# A minibinder interface on a Streptomyces tetratricopeptide repeat protein

A phenylalanine near the end of the target chain stood out in this site, with aromatic, aliphatic and charged binder side chains gathered around it. The target was a tetratricopeptide repeat protein from Streptomyces, possibly just one domain of it, and the binder was a 94-residue helical minibinder. Every structure and effect on binding described here came from computation rather than experiment.

Target sequence: MWAGRGEWLCAQEWARLLAGQGCEEQALEVLAPYVATGWWTAVRTTAELLESWGRADEAIVLSRSRLEAGHPLALEFHARLLARHGRDDEAFDLLRPHIQD

Starting binder: SPAERFSELAERAFELLDEAESSEDDDEEAFEELQEVGDLLRQAALKLLFYRLLARRRGGASPEVERRNAEAAAVFYEATDRIQEYVARWRARQ

Folding the sequences together gives this model.
Amino acid sequence: MWAGRGEWLCAQEWARLLAGQGCEEQALEVLAPYVATGWWTAVRTTAELLESWGRADEAIVLSRSRLEAGHPLALEFHARLLARHGRDDEAFDLLRPHIQD
Amino acid sequence: SPAERFSELAERAFELLDEAESSEDDDEEAFEELQEVGDLLRQAALKLLFYRLLARRRGGASPEVERRNAEAAAVFYEATDRIQEYVARWRARQ
């Protein structure tokens, strides 16, 4: 029923538990196989955890790698992440060629 | 704030879209329609973020930018509603 989603939800909850105990590297290790497949929810979750730990530069690098790989949801997420961290000009320049009137 | 509220709505909408696209729905027409709605959502969200950034750069939004922003917002909310409806119907079949 929730085969692929259920497996992910378990990994996500495990990573969040590890994060709550301050085990940042272990949480990243749990998520890494899913991030490696390019599964967007895993990439987003990992970037959000990195951001929550004050490691925004790492989150931006991860998000950029998915954008460069052509993931359809990465553009909006990456631009919002940039904007949240004071990189408004980068976000603006990134979005401009994608906007049509 | 409106900007924070939109940001929260966008995150929820994209989470719903992820859920819907993971469904492996047997109804090919419904799933194809979902993908089209997802494209509309993504483009609308990009426009809304862009117009917010443009307004920040210029110290305000022109009437034309305000109109385009309102149009993009309407698309965003309609697409979000359609995704929610899709997910609800899909869940009812499980």

That phenylalanine, target Phe92, formed a hydrophobic patch with Leu95 and Ile99, covered by binder helix 2. Binder helix 1 reached target Arg44, Glu76 and Arg80. Each candidate was built on the best design so far and compared with it, and all swaps were in the binder.

## The outer helices and the Phe92 patch

The first candidate was p.Gln84Glu, at a helix 3 position without steady target contact. The variant was predicted to bind about as well as the starting design. Glutamate found no partner either, so its charge probably mattered little, and the swap was not kept.

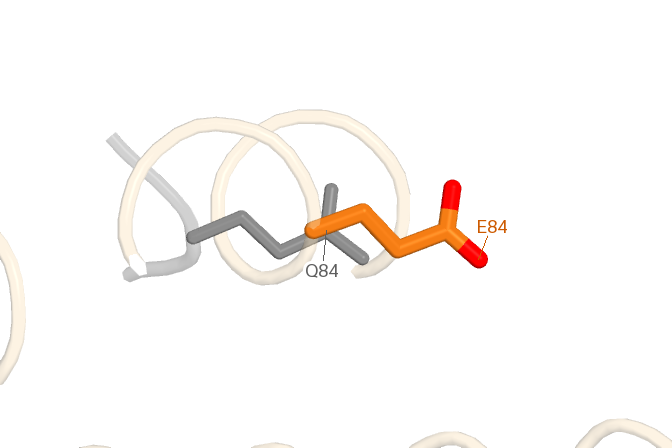
The p.Gln84Glu site with no target residue in range, in the colours used for all close-ups: old side chain gray, new one orange, target blue. In every panel, a dashed line is a polar contact in that particular model; the description keeps to bonds found in a majority of the models.

In p.Phe14Tyr/p.Phe50Leu, binder Phe14 of helix 1 had rested on target Glu76, and Phe50 of helix 2 on target Phe92, Leu95, Arg96 and Ile99. The pair was expected to weaken binding greatly and was dropped. The binder shifted, Tyr14 moved to target Pro72 and Leu73, and Leu50 missed target Arg96. Leucine may have covered the patch less fully than a ring, though either swap could have been responsible.

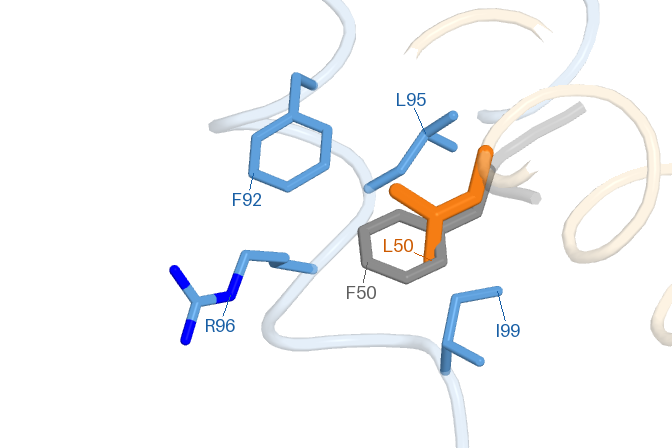
p.Phe50Leu beside target Phe92, Leu95, Arg96 and Ile99.

Next came p.Asp18Tyr/p.Leu53Phe. Binder Asp18 had hydrogen-bonded to target Thr41 and paired with Arg44, while binder Leu53 lay against target Asp88, Ala91 and Phe92. This candidate was a large predicted regression and was discarded. Tyr18 only grazed target Arg5, and Phe53 met target Ala83, Ala91, Phe92 and Leu95. Lost polar bonds or crowding under helix 2 could explain the result.

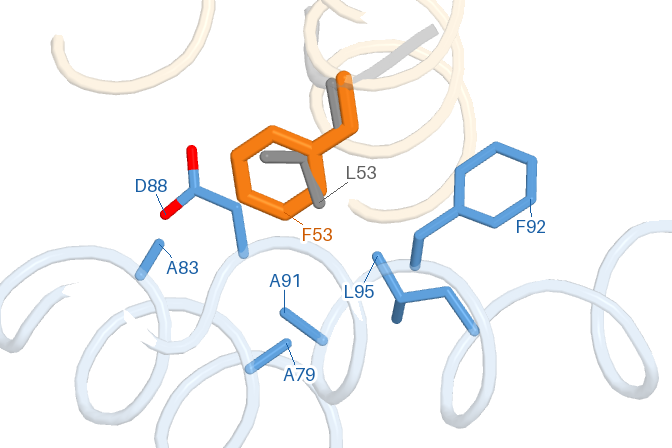
p.Leu53Phe among target Ala79, Ala83, Asp88, Ala91, Phe92 and Leu95.

## The rim of the starting interface

The candidate p.Asp18Arg/p.Arg68Lys changed the same aspartate and the helix 3 arginine that paired with target Asp101. It was predicted to bind about as well and was not retained. Arg18 lay against the like-charged target Arg44 but formed a salt bridge with Glu48, and Lys68 hydrogen-bonded to the backbone of target Asp101. The new interactions may have offset the lost ones.

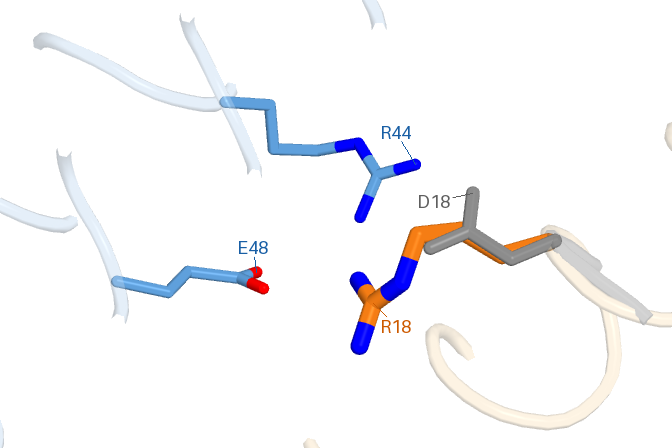
p.Asp18Arg near target Arg44 and Glu48, with the old binder laid onto the new pose.

The swap p.Tyr51Met replaced a helix 2 residue that only brushed target Ile99. It was expected to weaken binding and was dropped. Met51 made no steady contact, and the binder moved, separating its Asp18 from target Arg44. So faint an original contact did not explain the loss, although the ring may have supported the binder's own fold.

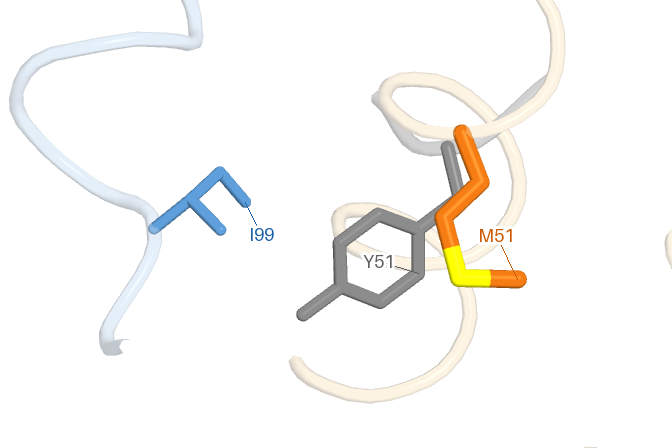
p.Tyr51Met near target Ile99.

With p.Glu15Gln, helix 1 gave up a charge that had been in marginal contact with target Arg44. The computed outcome was essentially no change, and the swap was not kept. Gln15 had no stable partner, which suggested that the glutamate had contributed little.

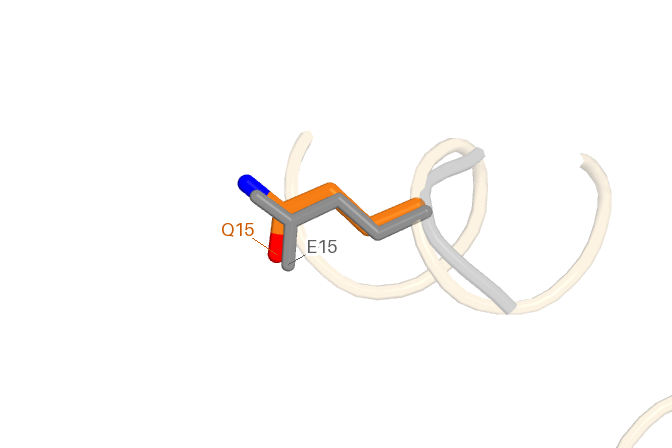
p.Glu15Gln, with the old binder laid onto the new pose and no target residue in range.

In p.Ser22Ala/p.Gln84Glu, neither original residue had held a contact with the target. The variant was predicted to bind about as well and was set aside. Ala22 skimmed target Arg5 and Glu84 remained free, so both seemed peripheral in this pose.

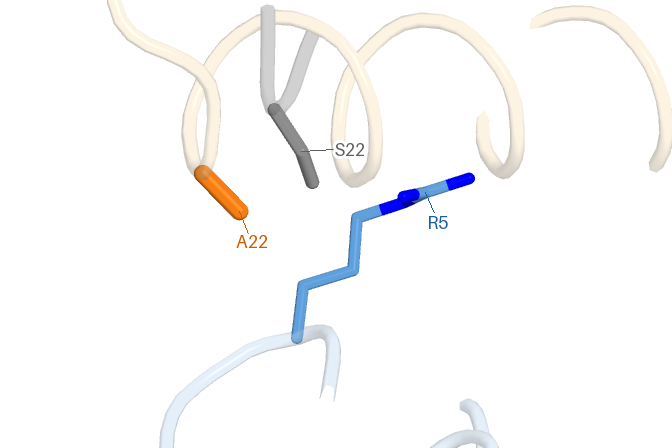
p.Ser22Ala near target Arg5, with the old binder laid onto the new pose.

The swap p.Glu11Leu removed the helix 1 salt bridge to target Arg80. It was expected to leave binding much as it was, and the starting design stayed in place. Leu11 made only glancing contact with target Arg44 and Glu48. The bridge was apparently dispensable, as water-exposed ion pairs often are.

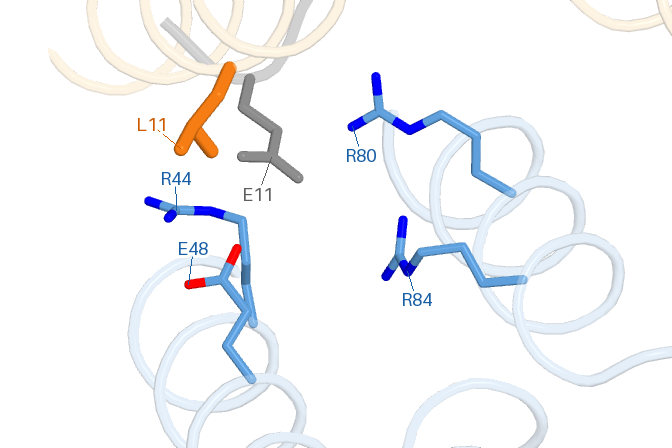
p.Glu11Leu with target Arg44, Glu48, Arg80 and Arg84.

## Helices 2 and 3

The candidate p.Leu46Lys/p.Glu85Phe combined swaps in both helices. Binder Leu46 had touched target Leu75, Glu76 and Leu95, whereas binder Glu85 had no steady contact. The result was a large predicted improvement, and both swaps were carried forward.

Lys46 still lay against both target leucines, and Phe85 settled among target Trp2, Arg5, Trp8 and Trp39. The pose shifted: helix 1 lost contacts, while binder Ala73 and Phe76 in helix 3 met target Arg80 and Glu76, respectively. An aromatic ring among tryptophans plausibly supplied a second anchor, but this candidate could not separate the two swaps.

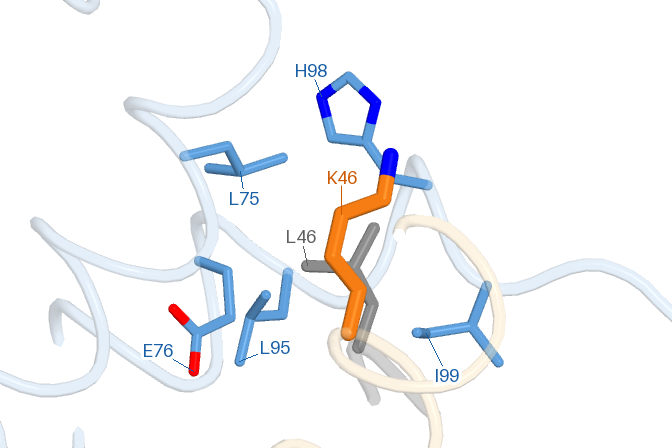
p.Leu46Lys beside target Leu75, Glu76, Leu95, His98 and Ile99.

Then came p.Arg56Trp/p.Asp81Glu. Binder Arg56 had paired with target Asp88, and binder Asp81 had hydrogen-bonded to target Thr41 and paired with Arg44. The variant was predicted to bind far worse and was discarded. Trp56 touched target Asp88 without a salt bridge, while Glu81 kept its bridge but lost the hydrogen bond. Charge at one position and side-chain length at the other may both have mattered.

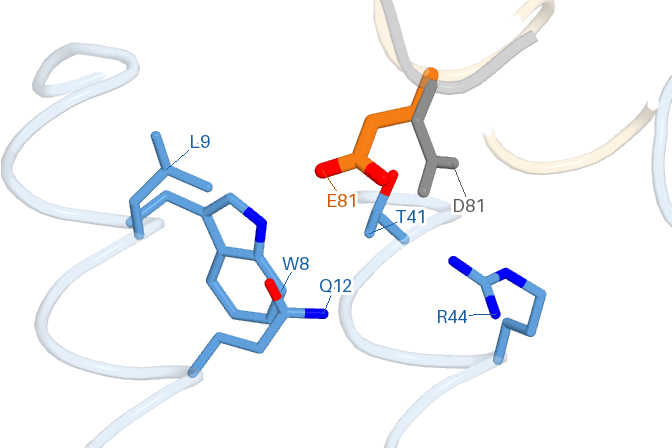
p.Asp81Glu with target Trp8, Leu9, Gln12, Thr41 and Arg44.

The swap p.Gln84Glu returned, with binder Gln84 now resting on target Trp39. This time it was expected to weaken binding greatly, and it was dropped. Glu84 had no steady contact, and helix 1 re-engaged as helix 3 lost contacts. A charge tolerated away from the target was probably costly once it had to lie against a tryptophan.

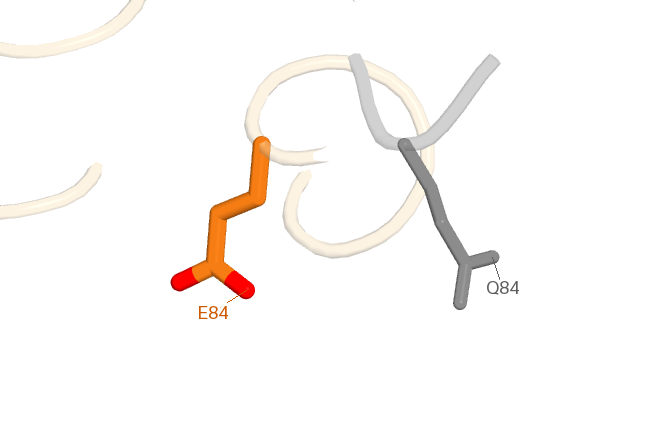
p.Gln84Glu, with the old binder laid onto the new pose and no target residue close enough to draw.

In p.Asn69Gln/p.Phe85Tyr, binder Asn69 had just reached target Arg80, and Phe85 had occupied the target's tryptophan cluster. The pair was a large predicted regression and was not kept. Neither new residue held a contact, and helix 1 returned to target Arg44 and Glu76. The tyrosine hydroxyl may have suited the cluster poorly, though the longer Gln69 could also have contributed.

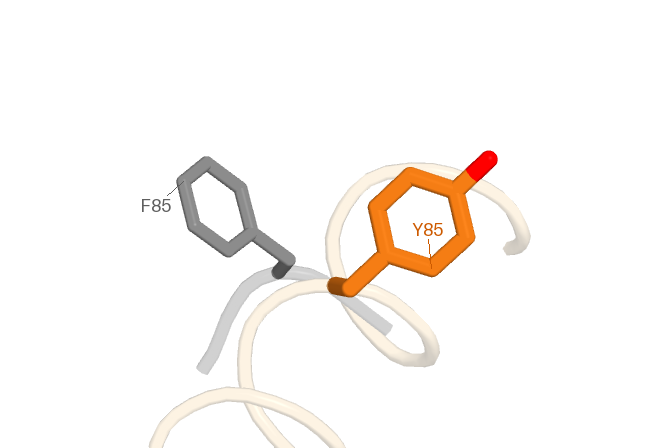
p.Phe85Tyr, with the old binder laid onto the new pose and no target residue in range.

The candidate p.Leu53Tyr/p.Phe85Trp enlarged the leucine on target Ala91 and Phe92 and the ring in the tryptophan cluster. It was predicted to bind far worse and was discarded. No reliable placement of the binder emerged, so there were no contacts to interpret. Excess bulk at either site was only a guess.

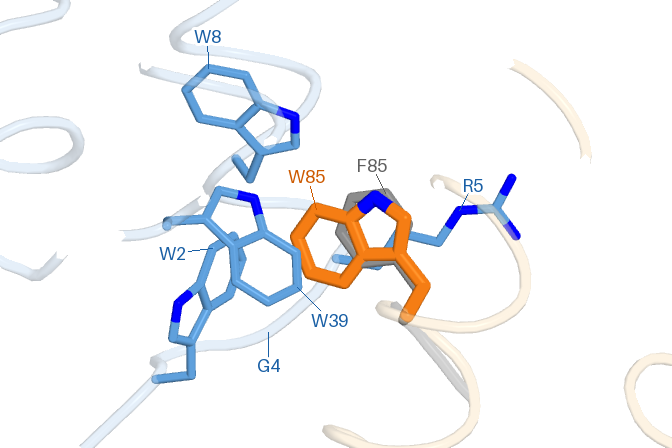
p.Phe85Trp with target Trp2, Gly4, Arg5, Trp8 and Trp39, the variant laid onto the earlier design's pose.

For p.Leu49Val/p.Ala73Met, binder Leu49 had contacted target Ala79, Arg80 and Leu95, and binder Ala73 had sat against target Arg80. The swaps were expected to weaken binding sharply and were dropped. In a shifted pose, Val49 traded target Ala79 for Glu76, and Met73 had no steady partner. Valine may have been too short, or methionine too large for the close approach of helix 3.

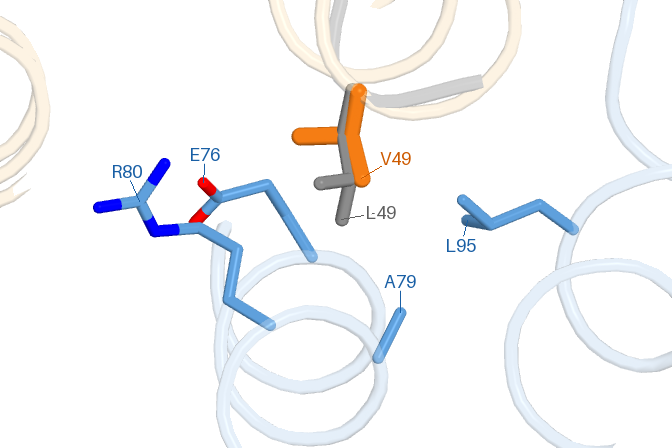
p.Leu49Val beside target Glu76, Ala79, Arg80 and Leu95.

Next was p.Arg52Tyr/p.Tyr77Asn. Binder Arg52 had been near the like-charged target Arg80, and binder Tyr77 had lain on target Arg44 and Phe77. This was a large computed regression, and neither swap was kept. Both positions lost contact as the binder moved. Losing the Tyr77 ring may have outweighed any relief of repulsion, but the effects were not separated.

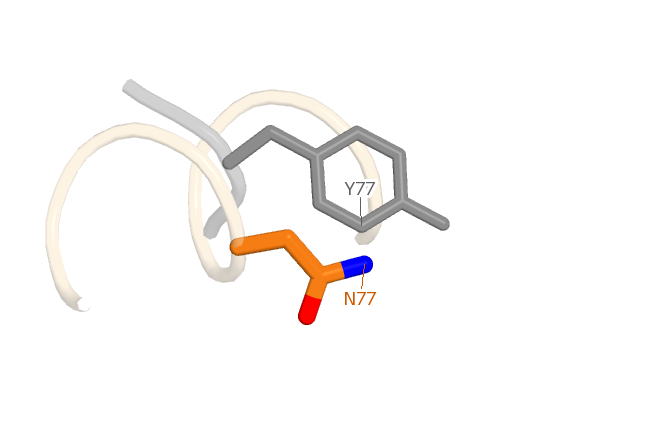
p.Tyr77Asn, with the old binder laid onto the new pose and no target residue in range.

## Charged edges and the tryptophan cluster

The swap p.Ala70Glu changed a helix 3 residue with no steady target contact. The variant was predicted to bind better and became the best design so far. Glu70 formed salt bridges with target Arg80 and Arg84. A carboxylate probably suited this basic patch, particularly with binder Arg52 adding positive charge nearby.

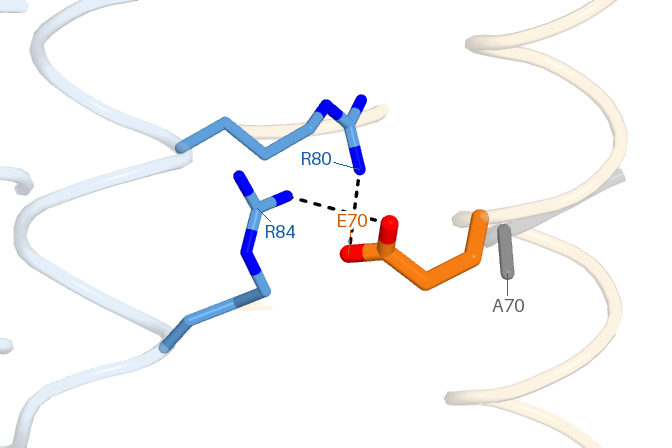
p.Ala70Glu with target Arg80 and Arg84.

In p.Arg57Leu/p.Asn69His, binder Arg57 had paired with target Asp89 and lain on Phe92, near the like-charged Arg96. Binder Asn69 had by now gained a hydrogen bond to target Arg80. The pair was expected to weaken binding greatly and was dropped. Leu57 kept only target Phe92, His69 had no steady contact, and the pose shifted. Either lost polar interaction might have helped position the binder.

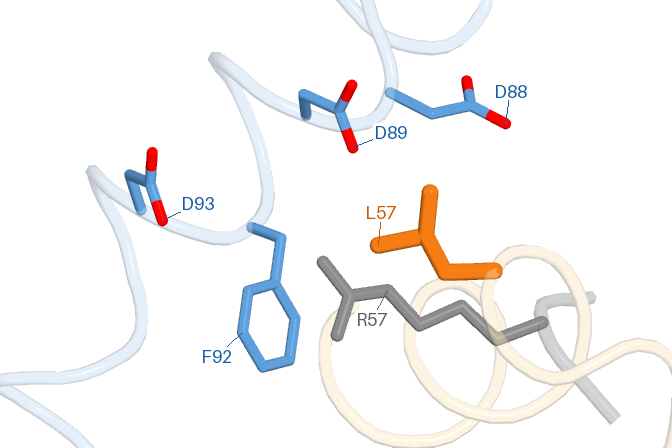
p.Arg57Leu with target Asp88, Asp89, Phe92 and Asp93.

The swap p.Phe85Gly removed the side chain nestled among target Trp2, Arg5, Trp8 and Trp39. It was a predicted regression and was not retained. Gly85 barely reached target Trp39, and farther along the helix binder Asn69 lost its bond to target Arg80, as did Glu70 to target Arg84. This single swap supported a contribution from the ring itself, although glycine can also loosen a helix.

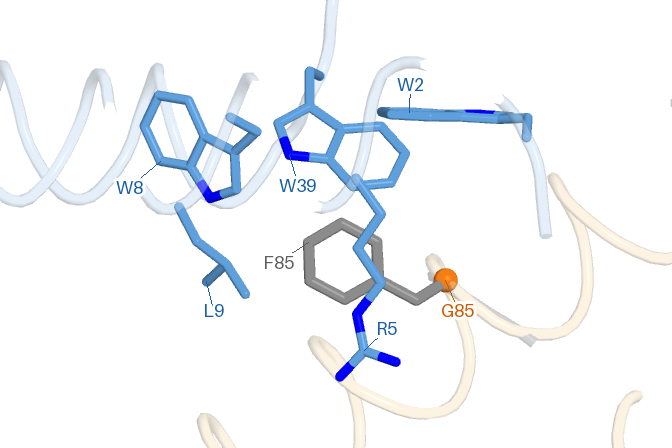
p.Phe85Gly with target Trp2, Arg5, Trp8, Leu9 and Trp39.

## The whole interface

The best design overall was p.Leu46Lys/p.Ala70Glu/p.Glu85Phe. It was predicted to bind far better than the starting design, through a confidently modelled interface built from helices 2 and 3.

Final binder: SPAERFSELAERAFELLDEAESSEDDDEEAFEELQEVGDLLRQAAKKLLFYRLLARRRGGASPEVERRNEEAAAVFYEATDRIQFYVARWRARQ

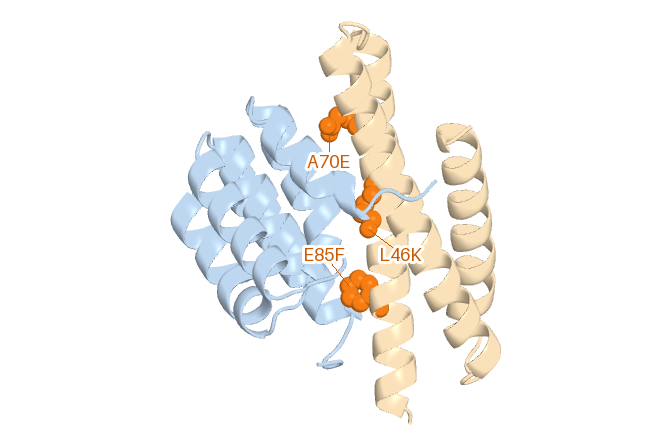
The final complex, with the target pale blue, the binder pale orange and side chains that differ from the start as orange spheres.

The predictions favored a binder spanning two hydrophobic areas of the target. Binder Leu49, Phe50, Leu53 and Leu54 covered the patch around target Phe92 and Leu95, while phenylalanine at binder position 85 fitted the tryptophan cluster. Between them, the favored binder had a small residue at 73, an aromatic at 77, a short acid at 81 and neutral glutamine at 84. Lys46 was retained but never tested alone.

At the edges, the predictions favored complementary charges: binder Glu70 for target Arg80 and Arg84, and binder Arg56 and Arg57 for target Asp88 and Asp89. Single swaps argued against glutamate at binder position 84 in the final pose, glycine at 85 and methionine at 51. Paired swaps argued, less certainly, against larger rings at 53 or 85, smaller side chains at 49, 50 or 77, and loss of the charges at 56 or 57.